The target is free methionine-R-sulfoxide reductase.

Target sequence: MTTDYSELANTIRALTHGETDTVALMATVACEVHHSDDRFDWTGFYRVTAPEVLKIGPYQGGHGCLVIPFSKGVCGACATQKRVQLVGDVEAFPGHIACSSSTRSELVLPVVSGDGTLLGVFDIDSNQPDAFTERDAEALTAILNEVFAHAR

Starting minibinder sequence: QPTQPDRELISIIQRKIAKANSPIVYAEYEKAKKANGGKDWKQIFIQFARFYRGYRKNPKKYQ

Backbone model:
Amino acid sequence: MTTDYSELANTIRALTHGETDTVALMATVACEVHHSDDRFDWTGFYRVTAPEVLKIGPYQGGHGCLVIPFSKGVCGACATQKRVQLVGDVEAFPGHIACSSSTRSELVLPVVSGDGTLLGVFDIDSNQPDAFTERDAEALTAILNEVFAHAR
Amino acid sequence: QPTQPDRELISIIQRKIAKANSPIVYAEYEKAKKANGGKDWKQIFIQFARFYRGYRKNPKKYQ
């Protein structure tokens, strides 16, 4: 099943209308995105909770890593660079953290508030190799920028 | 009274009902409306979506 990003964006926009609480926004986005596509085997946020520390936020799927320093993993690279990380083979990624042994590919996007503050990262894991495309990254970036523009 | 975001959620639900063309899917929508006072459209949508995601993956189980 291929995600209809226009419908996904409309759904998320309607569900998050009037909401500014970061945790509530993260929970809604993780749930809607996770269930939009069979490729998405784990979908969640890691939050910046201290300098250069990511801690688990709202997610869908099994257990993941609880704490990730900016120095480690695809999520750490995303947080450090503030740039999308599109990884077709996690086993080839330098410094990869294996939070799940079944993960083959990963897409991680920075979550930035309207004032430019890094709130965290949005992490999608797939058990399929090379599951993500630039189209996925572009569409999800647009959704995240809109949703978290006024997050507090 | 439905707000503009509520009308969007209603429209999404209606498109899914039309695509499914199933009395069972329509009945679950009516159940979700009753459970949520007929007007809490975010909650109506969430309850319906939980059912519809299961239905979409295996429609035969709901016949």

All structures and binding effects described here come from computation, not experiment.

## Candidate 1

With the starting design as the reference, what does P5E/E8F do in the binder's helix 1?

Predicted binding is essentially unchanged. E5 lies against target A14 and H17, as proline does. F8 keeps target N10 but trades A14 for T11, and binder K16 loses its salt bridge to target E7. The reference stays.

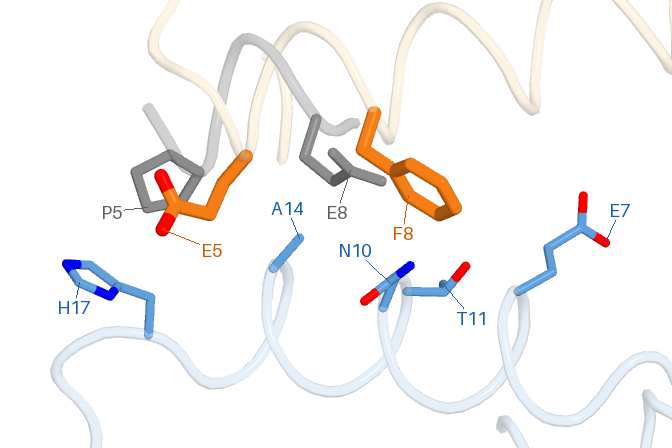
P5E/E8F near target E7, N10, T11, A14 and H17, with old side chains gray, new ones orange and target residues blue. Throughout, dashed lines are the polar contacts of just the one model drawn; the discussion ignores those that don't recur across predictions.

## Candidate 2

How does E8N/L9G, also in helix 1, fare?

It brings a large predicted loss. In the reference, E8 meets target N10 and A14, while L9 covers target A14 and L15. The candidate cannot be placed reliably, but glycine removes a hydrophobic side chain and tends to loosen helices, a plausible cause.

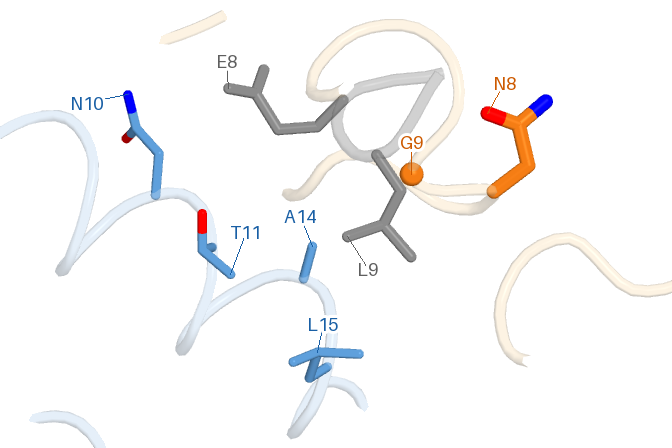
E8N/L9G beside target N10, T11, A14 and L15.

## Candidate 3

What follows from E8D/W41Y, spanning helices 1 and 3?

The prediction holds level, and neither change is kept. The shorter D8 gives up target N10 and A14, suggesting those contacts are dispensable at this position. Neither aromatic residue at binder position 41 engages the target consistently.

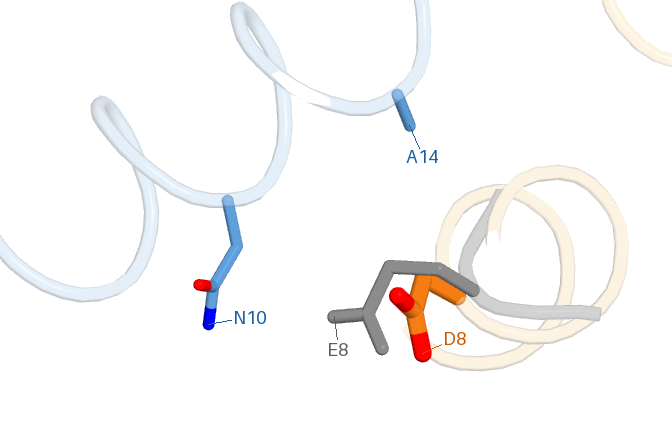
E8D with target N10 and A14.

## Candidate 4

Where does P5V/I46S, across the same helices, leave the binder?

The predicted loss is large. P5 rests against target A14 and H17, whereas I46 only grazes target L15. With no dependable model of the new complex, contacts cannot explain the result, though polar serine might weaken the binder's own packing.

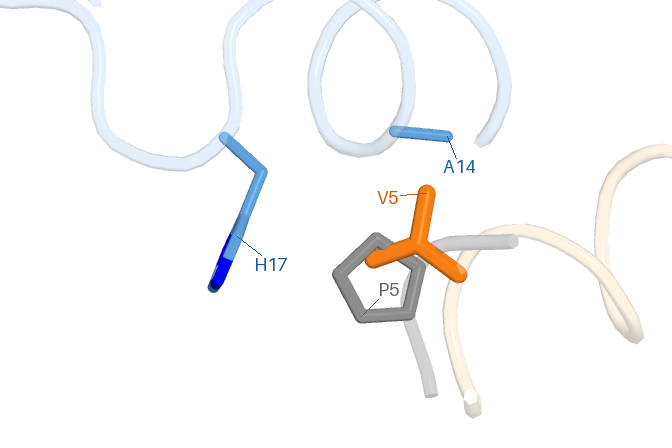
P5V with target A14 and H17.

## Candidate 5

What do two threonines in helix 1, P5T/L9T, do?

They give a large predicted loss, with uncertain placement. P5 and L9 normally cover target A14, L15 and H17 between them. Threonine is shorter and more polar than leucine and may serve this patch poorly, although neither change is tested alone.

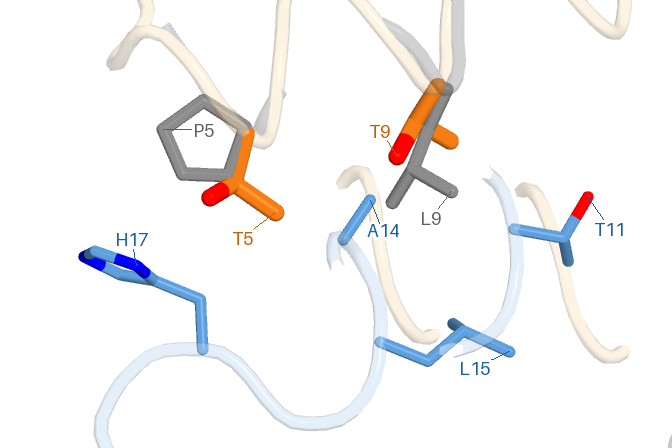
P5T/L9T overlaid on the reference pose, near target T11, A14, L15 and H17.

## Candidate 6

How does I12T/F45L compare with the reference?

It is a predicted loss. I12 in helix 1 and F45 in helix 3 both meet target T11, and F45 also reaches target L15. The new contacts are unresolved, but losing the aromatic ring may leave that surface less well covered.

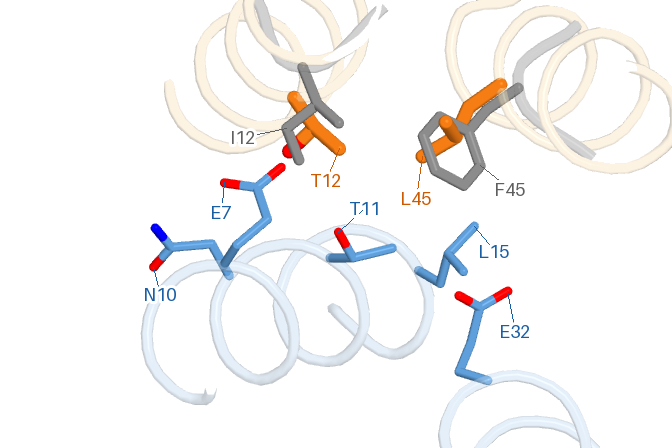
I12T/F45L among target E7, N10, T11, L15 and E32.

## Candidate 7

What if the pair is I12T/K42N instead?

A large predicted loss results, without a trustworthy binding geometry. Besides altering the contact with target T11, this pair removes K42 of helix 3, which lies along target L15 and hydrogen-bonds to the backbone of L15 and H17. Asparagine is probably too short to do both.

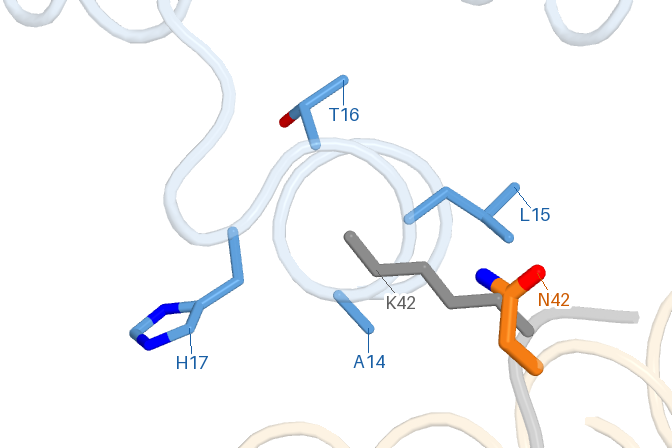
K42N beside target A14, L15, T16 and H17.

## Candidate 8

What is the effect of E8Y/K42D?

This is a large predicted loss, and the binder's placement is unclear. Tyrosine adds bulk where E8 meets target N10 and A14. Aspartate cannot donate lysine's hydrogen bonds to the target backbone. Both pairs that replace K42 suffer, suggesting that the lysine matters.

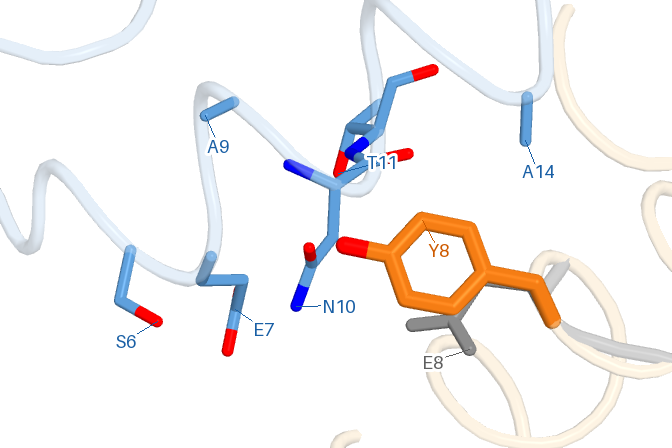
E8Y overlaid on the reference pose, near target E7, N10, T11 and A14.

## Candidate 9

What comes of replacing two arginines, R15K/R53Y?

A large predicted gain makes this the new reference. In helix 1, binder position 15 only brushes target E7 before and after. In helix 3, R53 forms a salt bridge with target E32 and touches H35; Y53 hydrogen-bonds to E32 and lies against both. A ring with a polar tip plausibly suits this site, though the two changes are not separated.

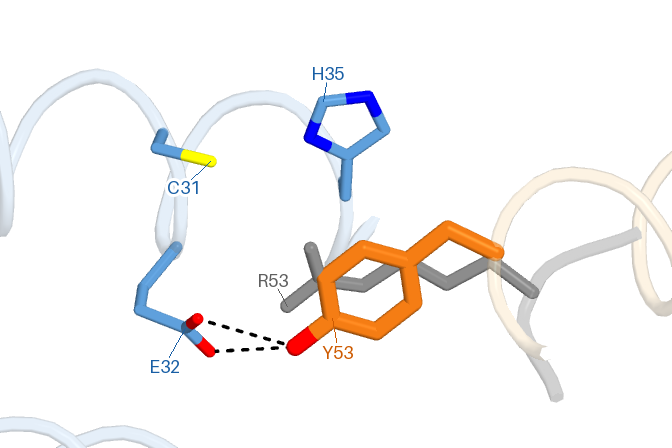
R53Y with target C31, E32 and H35.

## Candidate 10

How does this reference respond to P5L/E8D?

Predicted binding stays about even, so the pair is set aside. L5 retains target A14 and H17, while D8 loses a hydrogen bond to target N10 and contact with N10 and A14. Target L15 loses binder L9 but gains I46, and binder R56 gains a salt bridge to target D38. These shifts may cancel.

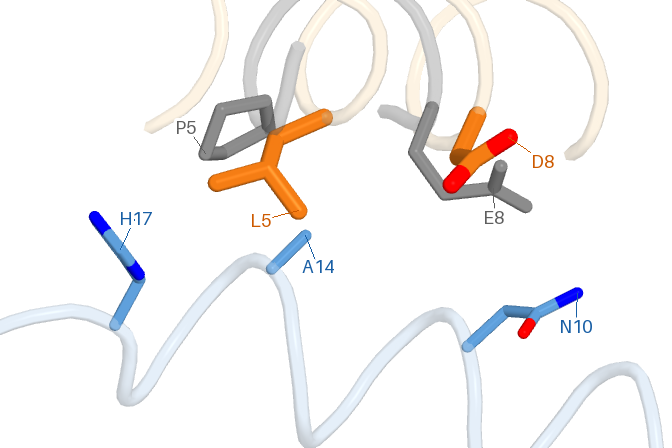
P5L/E8D near target N10, A14 and H17.

## Candidate 11

What does E8L/K19R do along helix 1?

It is neutral in the prediction, and the reference stands. L8 still touches target N10 and A14, but its nonpolar side chain cannot hydrogen-bond to N10. R19 forms a salt bridge to target E7 that K19 lacks, so a new charge pair need not mean a net gain.

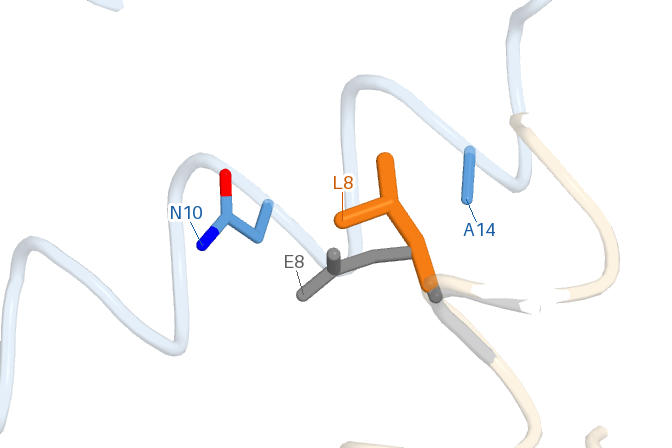
E8L with target N10 and A14.

## Candidate 12

What happens when E8D/I12A shortens two helix 1 side chains?

The result is a predicted gain, and both changes carry forward. D8 keeps only a touch on target N10. Where I12 presses against target N10 and T11, A12 skims E7 and T11. Meanwhile, binder F45 reaches target E32 and binder R56 pairs with target D38. Less bulk on helix 1 may let helix 3 settle more favorably.

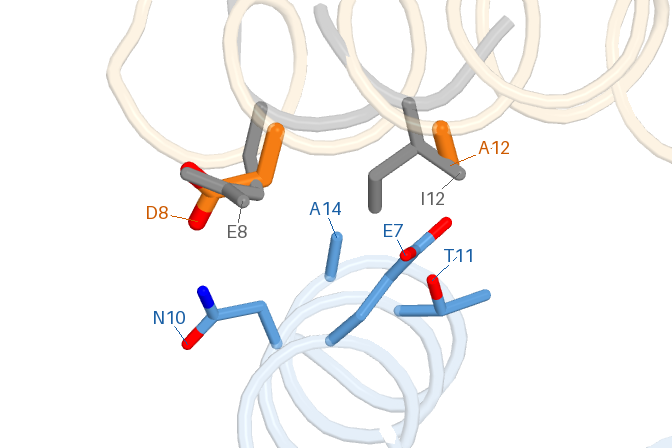
E8D/I12A beside target E7, N10, T11 and A14.

## Candidate 13

How does L9D/K15Y, in the same helix, turn out?

It shows a large predicted loss. In the reference, binder L9 covers target A14 and L15, and binder K15 lies against target E7. The new arrangement is uncertain, but burying a charge on a nonpolar patch is probably costly, consistent with the other pairs that replace L9.

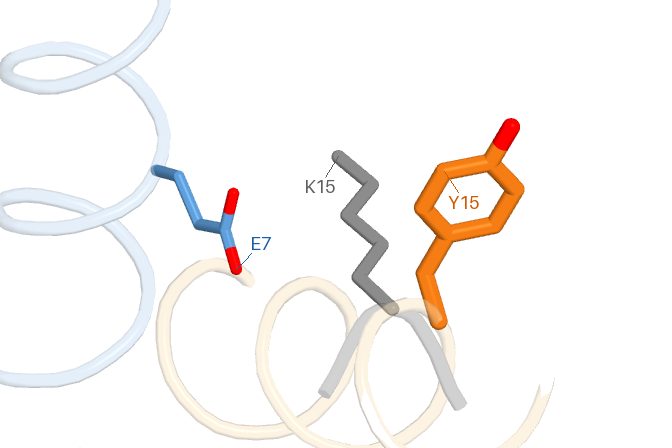
K15Y overlaid on the reference pose, beside target E7.

## Candidate 14

What about K15N/I46W, on helices 1 and 3?

The outcome is a predicted loss. N15 keeps contact with target E7 and adds a hydrogen bond, while W46 sits against target L15, which I46 hardly reaches. These added contacts do not explain the decline; the lost positive charge or tryptophan's bulk might.

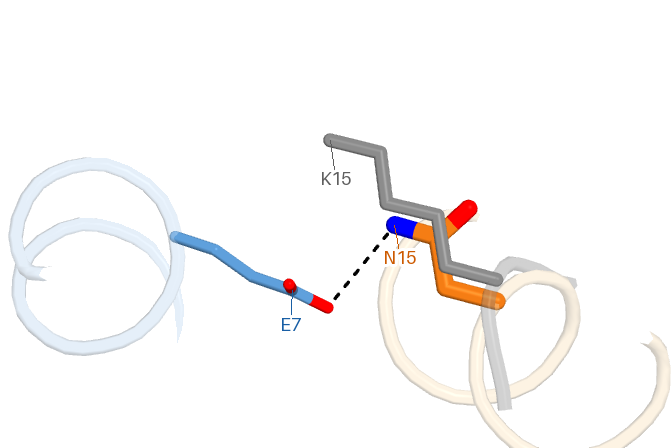
K15N with target E7.

## Candidate 15

What does Y53N/R56S do in helix 3?

It causes a large predicted loss. N53 keeps target H35 but lets go of E32. S56 loses both arginine's hydrogen bond to the target H35 backbone and its salt bridge with D38. The shorter side chains apparently cannot span these gaps.

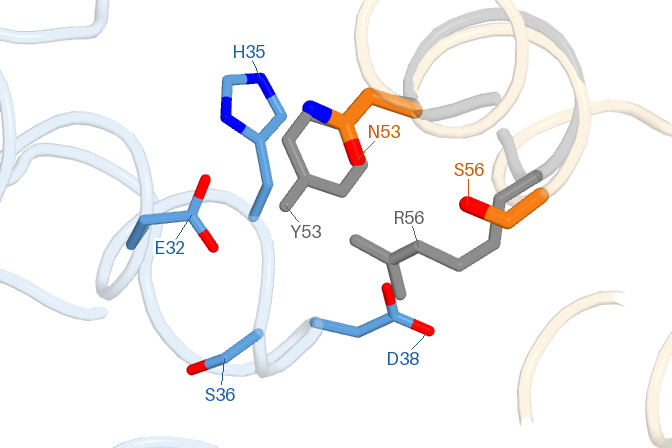
Y53N/R56S near target E32, H35, S36 and D38.

## Candidate 16

How does P5L/F45Y compare with the reference?

It delivers a predicted gain and becomes the reference. L5 preserves proline's contacts with target A14 and H17. Y45 keeps target T11, L15 and E32 and adds a hydrogen bond to E32, while binder Y53 stops packing against E32 but still hydrogen-bonds to it. The new hydroxyl is a likely contributor, although F45Y is never tested alone.

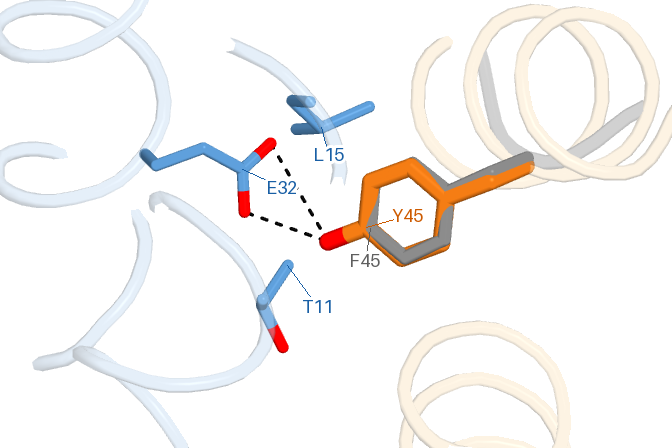
F45Y with target T11, L15 and E32.

## What the target favors

The best design overall is candidate 16, carrying P5L/E8D/I12A/R15K/F45Y/R53Y. It shows a large predicted gain over the start, with a confidently modelled interface.

Final sequence: QPTQLDRDLISAIQKKIAKANSPIVYAEYEKAKKANGGKDWKQIYIQFARFYYGYRKNPKKYQ

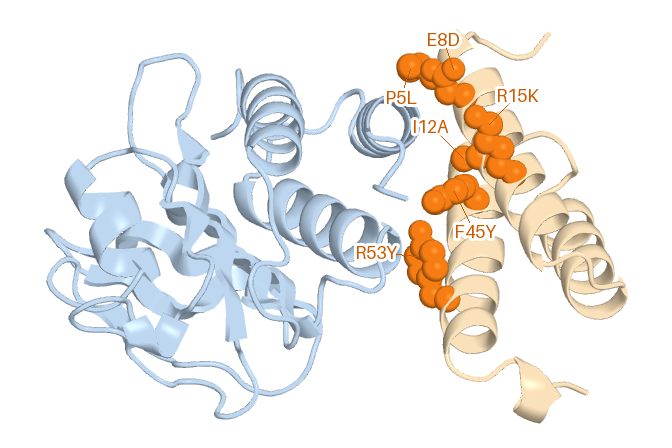
The final complex, with the target pale blue, the binder pale orange and side chains that differ from the start as orange spheres.

Around target A14 and L15, the predictions favor a hydrophobic leucine at binder position 9 and a lysine at 42, long enough to hydrogen-bond to the target backbone. They favor tyrosines at binder positions 45 and 53, whose rings cover target T11, L15 and H35 while both hydrogen-bond to E32. An arginine at binder position 56 reaches the target's H35 backbone and D38.

Elsewhere on the binder, a small residue at 12 fares well alongside D8, and lysine at 15 complements target E7. Positions 5 and 8 accept several side chains. Since all changes come in pairs, individual roles remain inferences, but the predictions argue against short or polar replacements for L9, short side chains at 42, 53 and 56, leucine at 45, and serine or tryptophan at 46.